The target is Mini-ribonuclease 3 from Bacillota, and the binder is a 66-residue minibinder.

Target sequence: MEKSVEQKIQWQFEDYMREIFQMEEADIREYSPLTLAYIGDSIYDLVIKTLVVSRGNRPVNQLHRMTSSLVQASAQSRMMRTLQGLLTEEEHGVYKRGRNAKSVSPAKNQSVTDYRRATGFEALMGYLYLKRDWERMLTLIRTGLDSLEAGDTGEGAGEDGPDGGKAYEERKEDKI

Starting binder sequence: NDEEISVEEALSIFEELLREMGVDLGDKKTLFYWAVRRLHRFGIIRNEREARRVLRELIELNFGDQ

A model of the two together, with the target as the first chain:
């Protein structure tokens, strides 16, 4: 991790939090996938809001719209189409456990697929955050966001299985 | 109506449905409120009609065989 012209920061934000609140060390491999997603959705949201805000001072409703387009389940699901092939075995295991976690299950097939993939992605983000592998976490986020800008060029859309649901969730017919 | 709702409105609809369906969340209250917030944040429930449909299904799936 590179620092500015000043000296490297000895402790990161999480180190100070653990020290100040005297947090116990826990084996995060024992955390349920929903516990990982619980914190992962906050971390991903923070990253996205930071990126959105850094683009300039804007009315809050505009910041919200920009953020929502990147944190909704369909966006996270599309990111995972690219990210799945980039994961280590350990990371893939965390993603799969989050994707397959027994949780809320909306009735619509496409919404369920997106919900599950988003849960897997956020479980992975939570895992990397608690593991303190922030560079890896942010690199994956950047790669996923780049894949959204490329549109529906990824052929991994078949992972969703056939469904006549909302095309905007998949965007497969829009393509290049 | 298809007007977008806030997360607070989604939670209010959820509480209304729990009362109508006679469901007590017990010690799962925090888990399910978190789930409702996620459904709204994810864009799965955007308006009252979607909220009532999805949240009723959520309750039935988890408590329907009591």
């Amino acid at each position: 991790m590179e620092k500015s012209v000043e000296q490297k920061i000895q402790w990161q934000f999480e180190d100070y939090m653990r020290e100040i609140f005297q947090m116990e060390e826990a084996d995060i491999r024992e955390y349920s996938p929903l516990t990982l997603a619980y914190i992962g959705d906050s971390i991903y949201d923070l990253v996205i809001k930071t990126l959105v805000v850094s683009r300039g001072n804007r009315p809050v409703n505009q910041l919200h719209r920009m953020t929502s387009s990147l944190v909704q389940a369909s966006a996270q699901s599309r990111m995972m189409r690219t990210l799945q092939g980039l994961l280590t075995e350990e990371e893939h295991g965390v993603y799969k456990r989050g994707r397959n976690a027994k949780s809320v299950s909306p009735a619509k097939n496409q919404s369920v697929t997106d919900y599950r993939r988003a849960t897997g992605f956020e479980a992975l983000m939570g895992y990397l955050y608690l593991k303190r592998d922030w560079e890896r976490m942010l690199t994956l986020i950047r790669t996923g966001l780049d894949s959204l800008e490329a549109g529906d060029t990824g052929e991994g859309a078949g992972e969703d299985g056939p469904d006549g649901g909302k095309a905007y969730e998949e965007r497969k017919e829009d393509k290049i | 109506n298809d007007e977008e709702i806030s997360v607070e409105e989604a939670l209010s609809i959820f509480e209304e449905l729990l009362r109508e369906m006679g469901v007590d969340l017990g010690d799962k209250k925090t888990l399910f409120y978190w789930a409702v917030r996620r459904l709204h944040r994810f864009g799965i429930i955007r308006n009252e009609r979607e909220a009532r449909r999805v949240l009723r299904e959520l309750i039935e799936l988890n408590f329907g065989d009591q």

Every structure here is a computed model, and every effect on binding, however reasonable it sounds, is a prediction that no experiment has tested.

What happens when F42→D, near the end of the binder's helix 2, is combined with R46→A in the loop that follows? The predicted effect is strongly negative, and the starting design remains the current lead. In that lead, F42 lies against the target's A73, Y115, A118 and E122, while R46 has no steady contact. The variant has no reliable modelled pose, so its new contacts are unknown. A likely factor is that aspartate is small and charged, a poor substitute for a ring in a largely nonpolar patch that also holds the acidic E122.

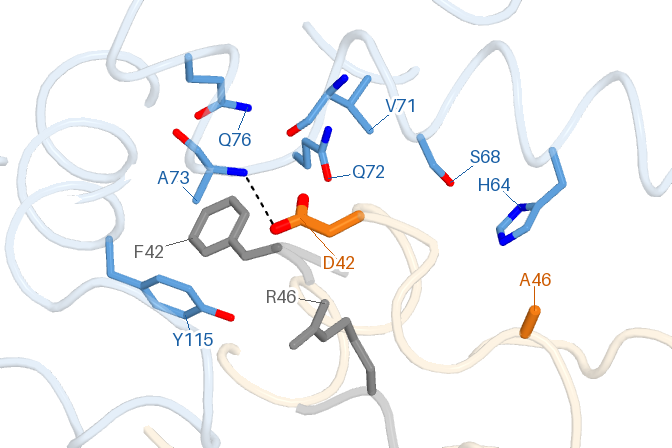
Close-up of F42→D/R46→A, with the old side chains in gray, the new ones in orange and target residues including V71, A73 and Y115 in blue. Only one of the repeated predictions is pictured each time, with dashes for its possible hydrogen bonds; the text goes by what most predictions agree on, which may be fewer bonds.

Can helix 2 of the binder take W34→L and R41→Y together? Predicted affinity falls, and the lead stays. W34 packs against the target's A37 and Y38 and hydrogen-bonds to D41. R41 forms salt bridges with the target's D45 and E122 and also bonds to the backbone of D41. The model gives no dependable pose for the pair. Leucine cannot hydrogen-bond through its side chain and tyrosine lacks arginine's positive charge, so both replacements plausibly cost something, but the test cannot divide the blame.

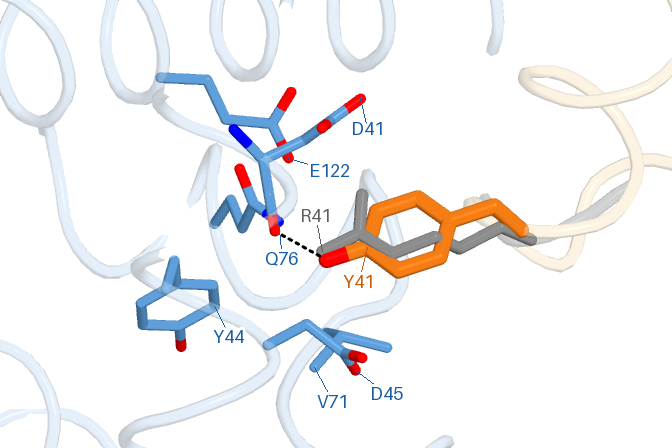
Close-up of R41→Y, with target residues including D41, D45 and E122.

Does a smaller nonpolar side chain serve at position 42, if F42→V is paired with E57→I on helix 3? The variant is inferior to the lead by the score. F42 covers the target's A73, Y115, A118 and E122, and E57 rests against the target's A107. Where the new side chains settle is not confidently predicted. Valine keeps the nonpolar character of phenylalanine but loses much of its size and its ring, which may leave this patch less well covered. The share due to E57→I remains open.

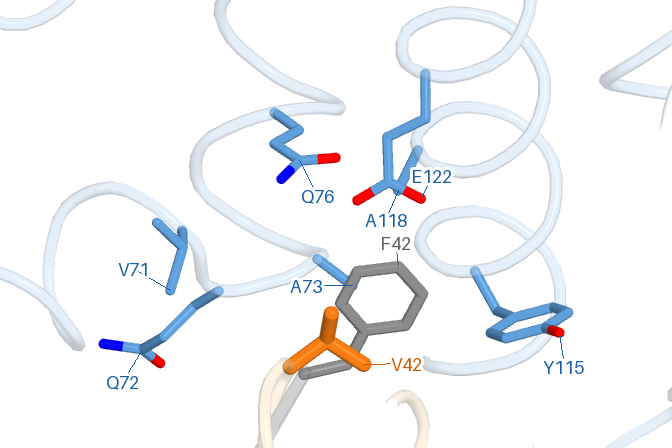
Close-up of F42→V, with target residues including A73, Y115, A118 and E122.

How does the binder's helix 2 respond to three replacements at once, A35→V/R38→N/R41→K? They are predicted to diminish binding, so the lead is unchanged. A35 touches the target's V104, while R38 and R41 both form salt bridges to target acids, with E122 common to the two. No trustworthy pose emerges for the variant. R41→K keeps the positive charge, but R38→N gives one up beside D41 and E122, which is one plausible source of the loss. The three effects cannot be separated.

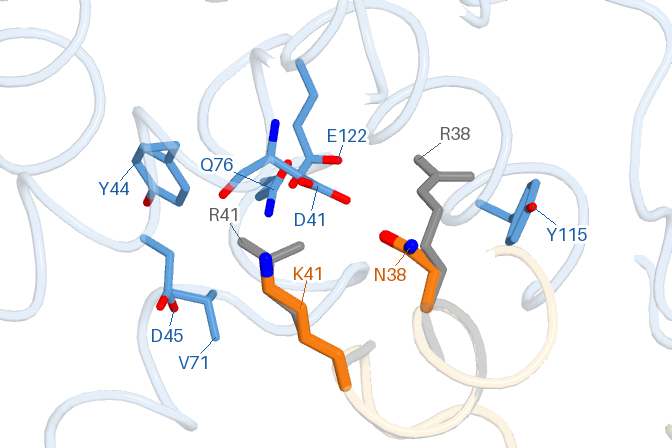
Close-up of R38→N/R41→K, with the variant laid onto the earlier design's pose and target residues including D41, D45, Y115 and E122.

What if W34→V on helix 2 is joined by E57→F on helix 3? A large predicted loss follows. W34 is the residue that packs on the target's A37 and Y38 and bonds to D41, and E57 sits against A107. The variant's own contacts cannot be read, because its pose is uncertain. Valine is far smaller than tryptophan and has no side-chain hydrogen bond to offer, so it probably cannot replace both roles. Phenylalanine at 57 may also contribute, since it removes a charge and adds bulk.

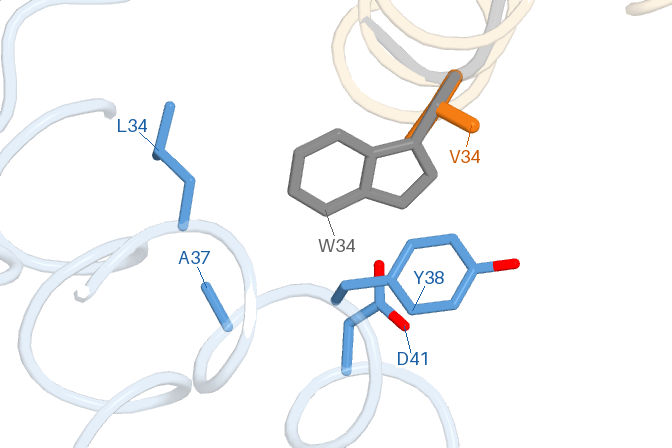
Close-up of W34→V, with the variant laid onto the earlier design's pose and the target's L34, A37, Y38 and D41.

Could the flexible side chain of methionine work at position 42, in the combination L39→E/F42→M/L61→M? The score puts this variant below the lead. On helix 2, L39 packs on the target's P106 and Y115, and F42 covers its neighboring patch; on helix 3, L61 only grazes S105. Again the model does not commit to a pose. Glutamate places a charge where leucine had been making nonpolar contacts, and methionine lacks an aromatic ring. Either could explain the drop, and the trial does not isolate them.

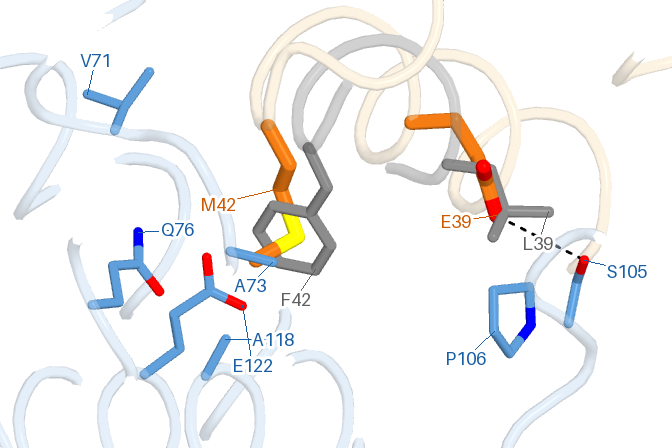
Close-up of L39→E/F42→M, with target residues including A73, P106, A118 and E122.

Is an aromatic ring all that position 34 requires, when W34→F is made along with R53→H on helix 3? There is a predicted loss here too. R53 has no steady contact in the lead, whereas W34 both packs on the target's A37 and Y38 and hydrogen-bonds to D41. The new pose is not dependable. Phenylalanine keeps a ring, but a smaller one without a hydrogen-bonding group, which suggests that tryptophan's size or polar NH matters. R53→H adds some doubt to that reading.

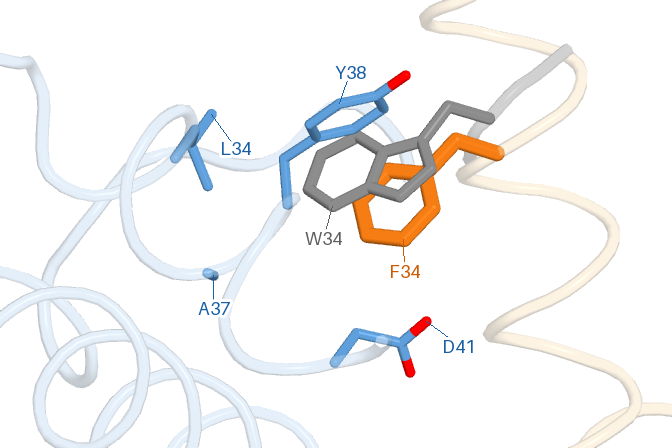
Close-up of W34→F, with the target's L34, A37, Y38 and D41.

What does a larger, polar aromatic do in the loop after helix 2, with I44→Y accompanied by L61→I on helix 3? The variant is superior by the score and becomes the current lead. I44 packs on the target's S111 and Y115. Y44 instead packs on A73, P106 and Y115, and its side chain hydrogen-bonds to the backbone of S111 and Y115. I61 still makes only slight contact, now with S105 and A107. Tyrosine's ability to pack and hydrogen-bond at once is the likelier reason, though the edits are not tested apart.

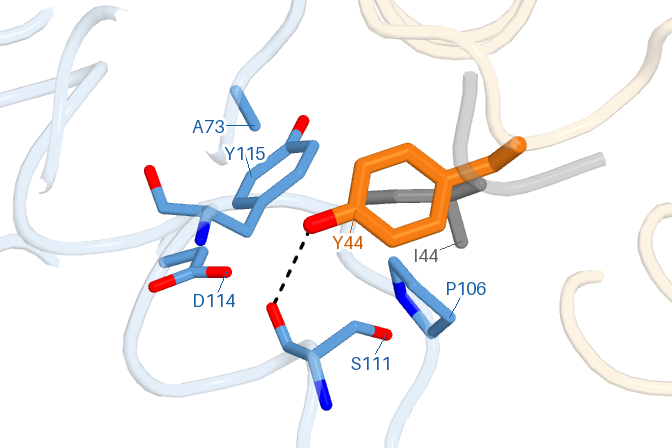
Close-up of I44→Y, with target residues including A73, P106, S111 and Y115.

Can position 42 hold something larger than phenylalanine, in the variant T30→P/F42→W/V54→A? Here comes a predicted gain, and these three replacements join the lead. W42 keeps the packing on the target's A73, Y115, A118 and E122, adds Q72, and hydrogen-bonds to the backbone of V71. P30 and A54 make only light contact, with Y38 and V104. The whole pose shifts as well: L31 moves from V104 to L34 and Y38. Tryptophan's larger ring and its polar NH fit the gain, but the shift and the companion edits may share in it.

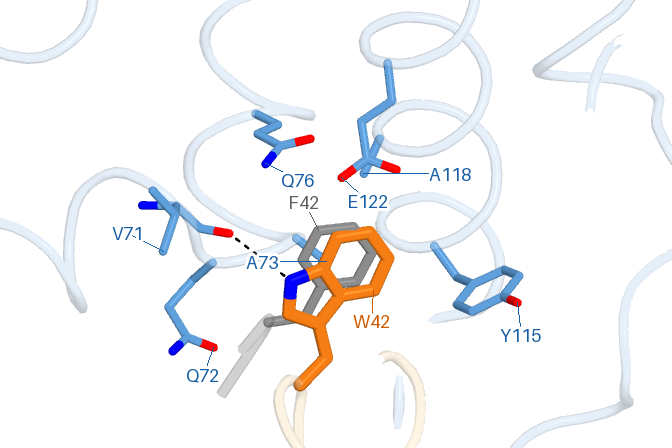
Close-up of F42→W, with target residues including V71, Q72, A73, Y115 and E122.

Do L31→V on helix 2 and R53→Q on helix 3 alter the balance? Predicted affinity barely moves, and the lead is kept. L31 packs on the target's L34 and Y38; V31 retains only the contact with Y38. R53, which in this pose hydrogen-bonds to the backbone of S105, gives way to a glutamine with no steady contact. Since both contacts shrink without a visible penalty, neither seems to carry much of the predicted binding, unless one change offsets the other.

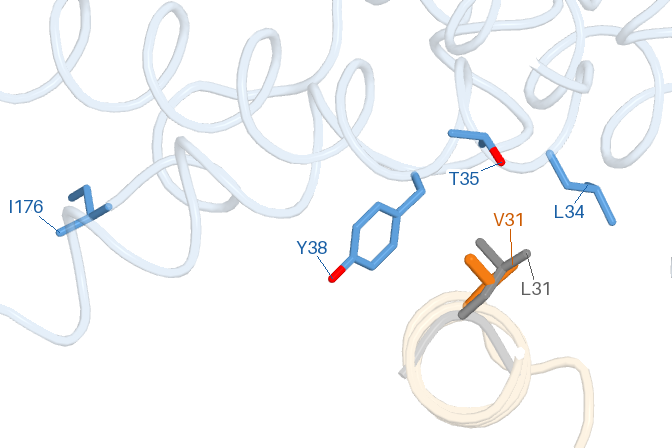
Close-up of L31→V, with target residues including L34 and Y38.

How much depends on tyrosine in the loop, if Y44→H is made together with E50→Q on helix 3? The predicted effect is negative. Y44 packs on the target's P106, Q110, S111 and Y115 and bonds to the backbone of S111; H44 keeps only the packing on Q110. E50's faint contacts with A107 and Q110 disappear. Histidine's smaller ring may cover less of this surface. The pose also shifts, with L31 leaving L34 and Y38, so the loss is not purely local.

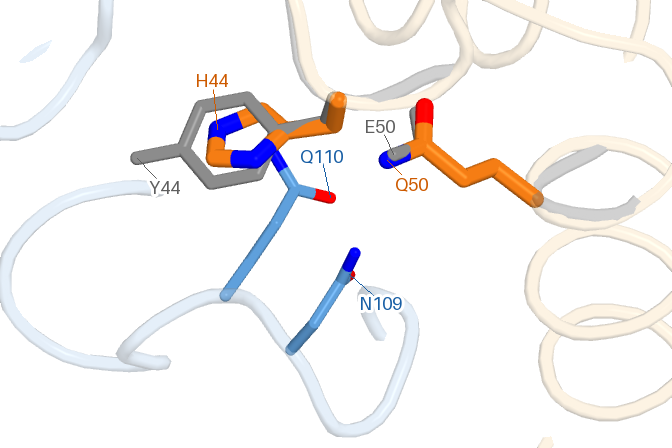
Close-up of Y44→H/E50→Q, with the old binder laid onto the new pose and the target's N109 and Q110.

Would more bulk help at position 39, in the helix 2 variant K28→I/P30→Q/L39→F? By the score, it is inferior to the lead. F39 does gain local contacts, packing on the target's P106 and Q110 as well as the Y115 that L39 already touches. I28 merely brushes K102, and Q30 loses P30's light touch on Y38. Meanwhile the binder shifts, and W34 gives up its packing on Y38. That lost contact may outweigh what F39 adds, although the contacts alone do not settle it.

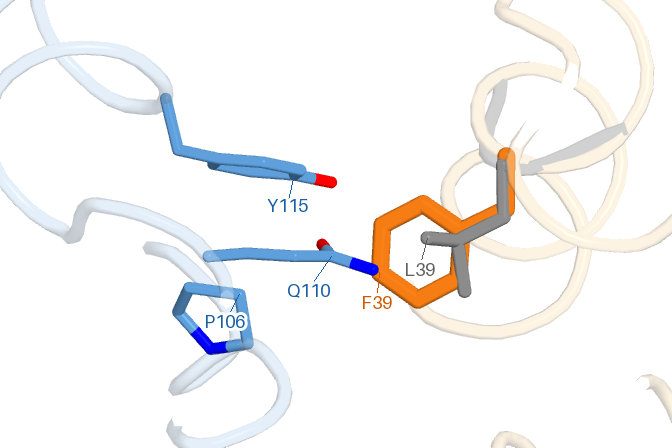
Close-up of L39→F, with the old binder laid onto the new pose and the target's P106, Q110 and Y115.

What does an acidic side chain do in the middle of helix 2, with A35→E alongside R49→E on helix 3? Together they are predicted to boost binding, and both enter the lead. A35 has no steady contact in the shifted pose, while E35 hydrogen-bonds to the target's Y115. Position 49 touches nothing before or after. R41 also gains a hydrogen bond from its backbone to Q72. The new polar partner for Y115 is a reasonable explanation, though R49→E might act through overall charge.

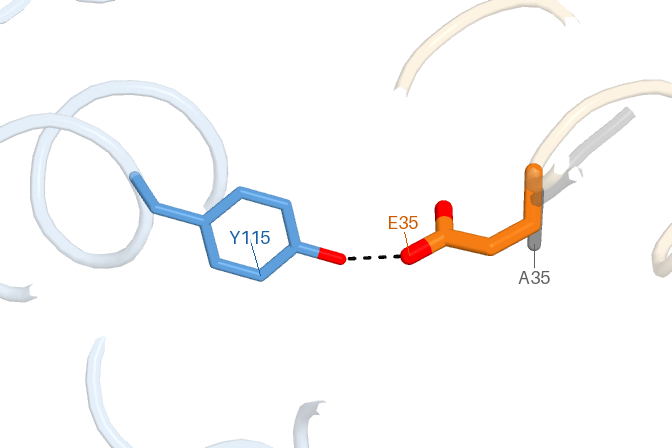
Close-up of A35→E, with the target's Y115.

Can tyrosines replace the two arginines of helix 2, in R38→Y/R41→Y/L58→K? The predicted loss is large. In the lead, R38 forms a salt bridge with the target's E122 and hydrogen-bonds to T119, R41 forms a salt bridge with D41, and L58 on helix 3 packs on V104. The variant's pose is too uncertain to interpret. Two positive charges facing target acids are gone, and a charged lysine replaces a nonpolar leucine; any of these could contribute.

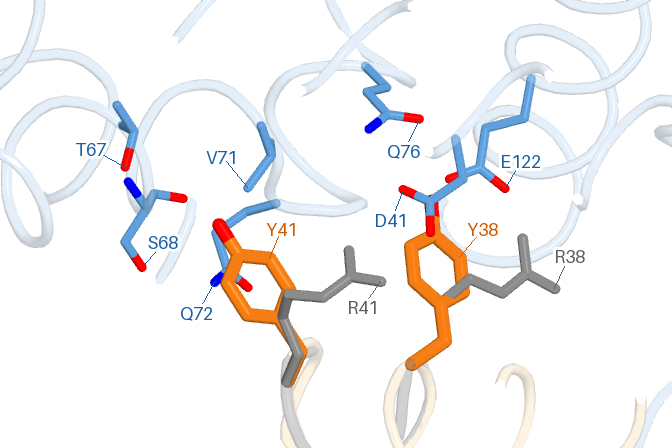
Close-up of R38→Y/R41→Y, with the variant laid onto the earlier design's pose and target residues including D41, Q72 and E122.

Is contact with Y115 enough at position 35, when E35→F is combined with R38→H? Predicted affinity falls sharply. F35 packs on the target's Y115 but cannot keep E35's hydrogen bond. H38 packs on D41 and hydrogen-bonds to E122, yet the salt bridge to E122 and the bond to T119 are lost. Two backbone hydrogen bonds, from R41 to Q72 and from Y44 to Q110, vanish as well. Swapping polar and charged contacts for packing appears to be a poor trade here, with the cause shared between two edits.

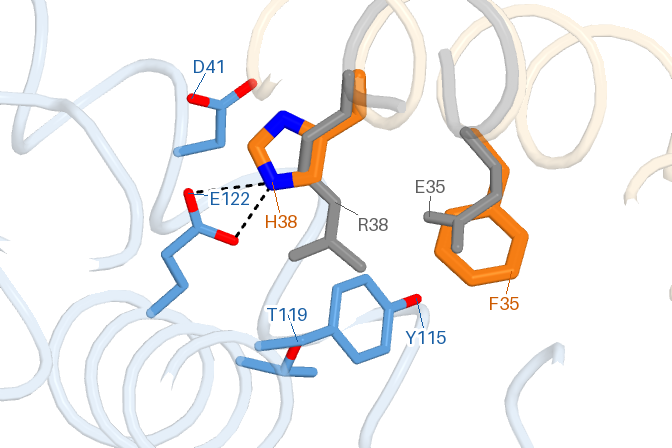
Close-up of E35→F/R38→H, with the target's D41, Y115, T119 and E122.

Could a small polar residue do tryptophan's work, in W42→N with E57→W on helix 3? This brings another large predicted loss. W42 packs on the target's Q72, A73, Y115, A118 and E122 and bonds to the backbone of V71. E57 packs on V104 and S105 and hydrogen-bonds to S105. No confident arrangement replaces these contacts. Asparagine can hydrogen-bond but offers little surface for packing, while tryptophan at 57 removes the acidic group, so both sites are plausible contributors.

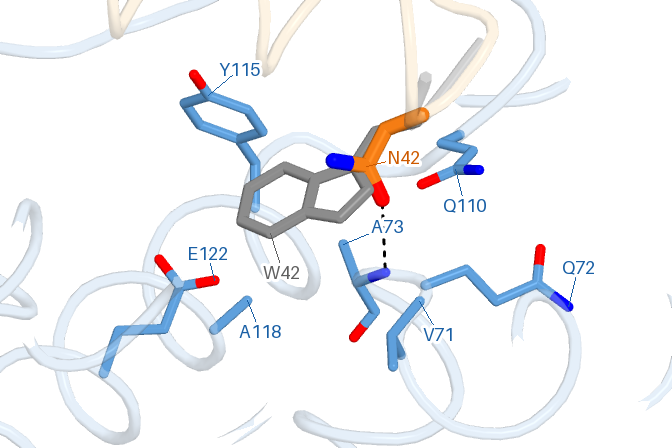
Close-up of W42→N, with target residues including V71, A73, Y115 and E122.

Does helix 1 matter, as probed by S12→R/M21→L? The score shows no meaningful change, and the lead stands. Neither position has a steady target contact before or after. Elsewhere, Y44 gains a hydrogen bond to the backbone of Y115 and I61 one from its own backbone to K102, while L39 loses its packing on V104. These small rearrangements come with no clear net benefit.

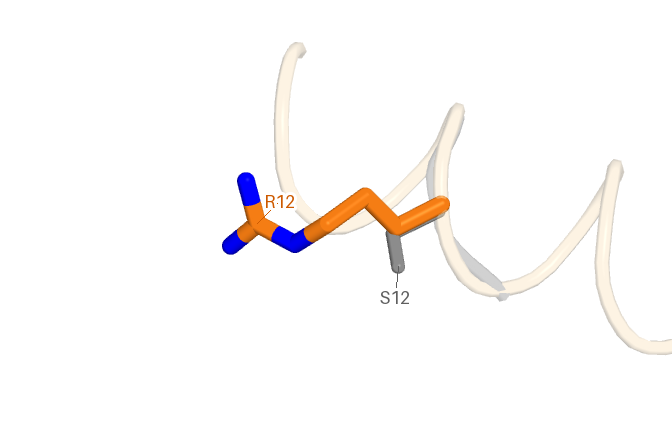
Close-up of S12→R on helix 1, with no target residue near enough to be drawn.

And what if M21→L is paired instead with E3→S, in the loop before helix 1? Predicted affinity is again essentially level, and the lead is retained. Both sites remain clear of the target, and the only listed difference is that L39 no longer packs on V104. Losing that one contact does not visibly hurt the prediction.

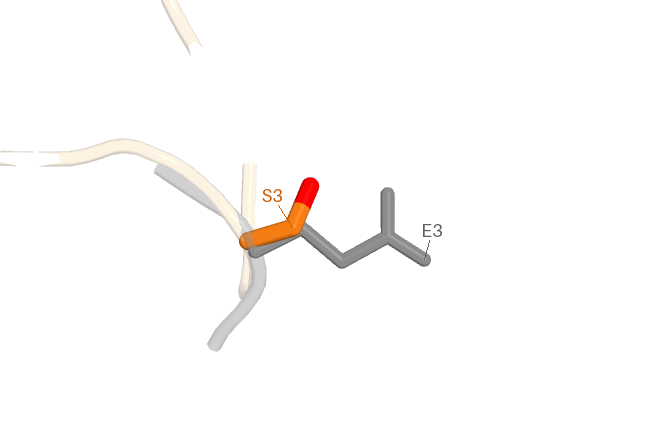
Close-up of E3→S near the start of the binder, with no target residue near enough to be drawn.

The best design overall is therefore the lead that carries T30→P, A35→E, F42→W, I44→Y, R49→E, V54→A and L61→I. Its predicted gain over the starting design is large, and its modelled interface is confident.

Final binder sequence: NDEEISVEEALSIFEELLREMGVDLGDKKPLFYWEVRRLHRWGYIRNEEEARRALRELIEINFGDQ

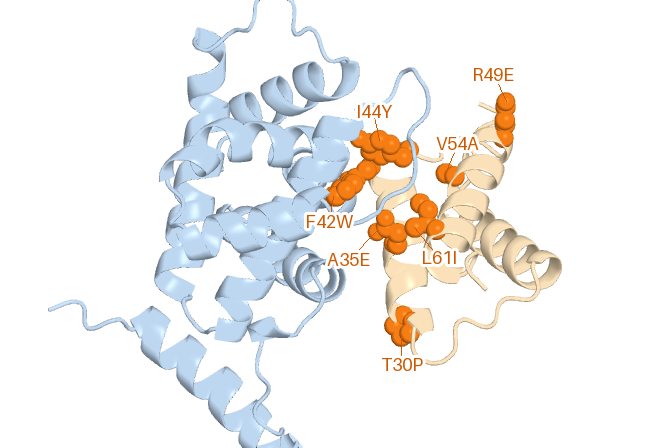
The whole final complex, with the target in pale blue, the binder in pale orange and the side chains that differ from the start shown as orange spheres.

What does this target want from a binder? The predictions favor a helix 2 that presents large aromatics and positive charges, followed by a tyrosine in the loop. Position 42 gives the most consistent signal: tryptophan does best, while aspartate, valine, methionine and asparagine all appear in losing variants. It needs a broad ring over A73, Y115 and A118. Position 34 also seems to want tryptophan, beside A37, Y38 and D41, since leucine, valine and phenylalanine all come with losses.

Positions 38 and 41 face the acids D41 and E122, and arginine is the safest choice at both. Every variant that changes them loses, although never through a single edit. Position 35 favors glutamate, which can hydrogen-bond to Y115, and position 44 favors tyrosine, which packs and hydrogen-bonds together. At 39, leucine is the best side chain tried; at 57, glutamate is worth keeping, as nonpolar replacements there occur only in losing combinations.

What the predictions advise against is shrinking the aromatics, removing the arginines' charge, or putting a charge at 39 or 58, where leucine makes nonpolar contacts. Positions 31 and 53 look more tolerant, and the tested sites in and before helix 1 look nearly neutral. Most edits were tried in company, so these are preferences to test, not settled rules.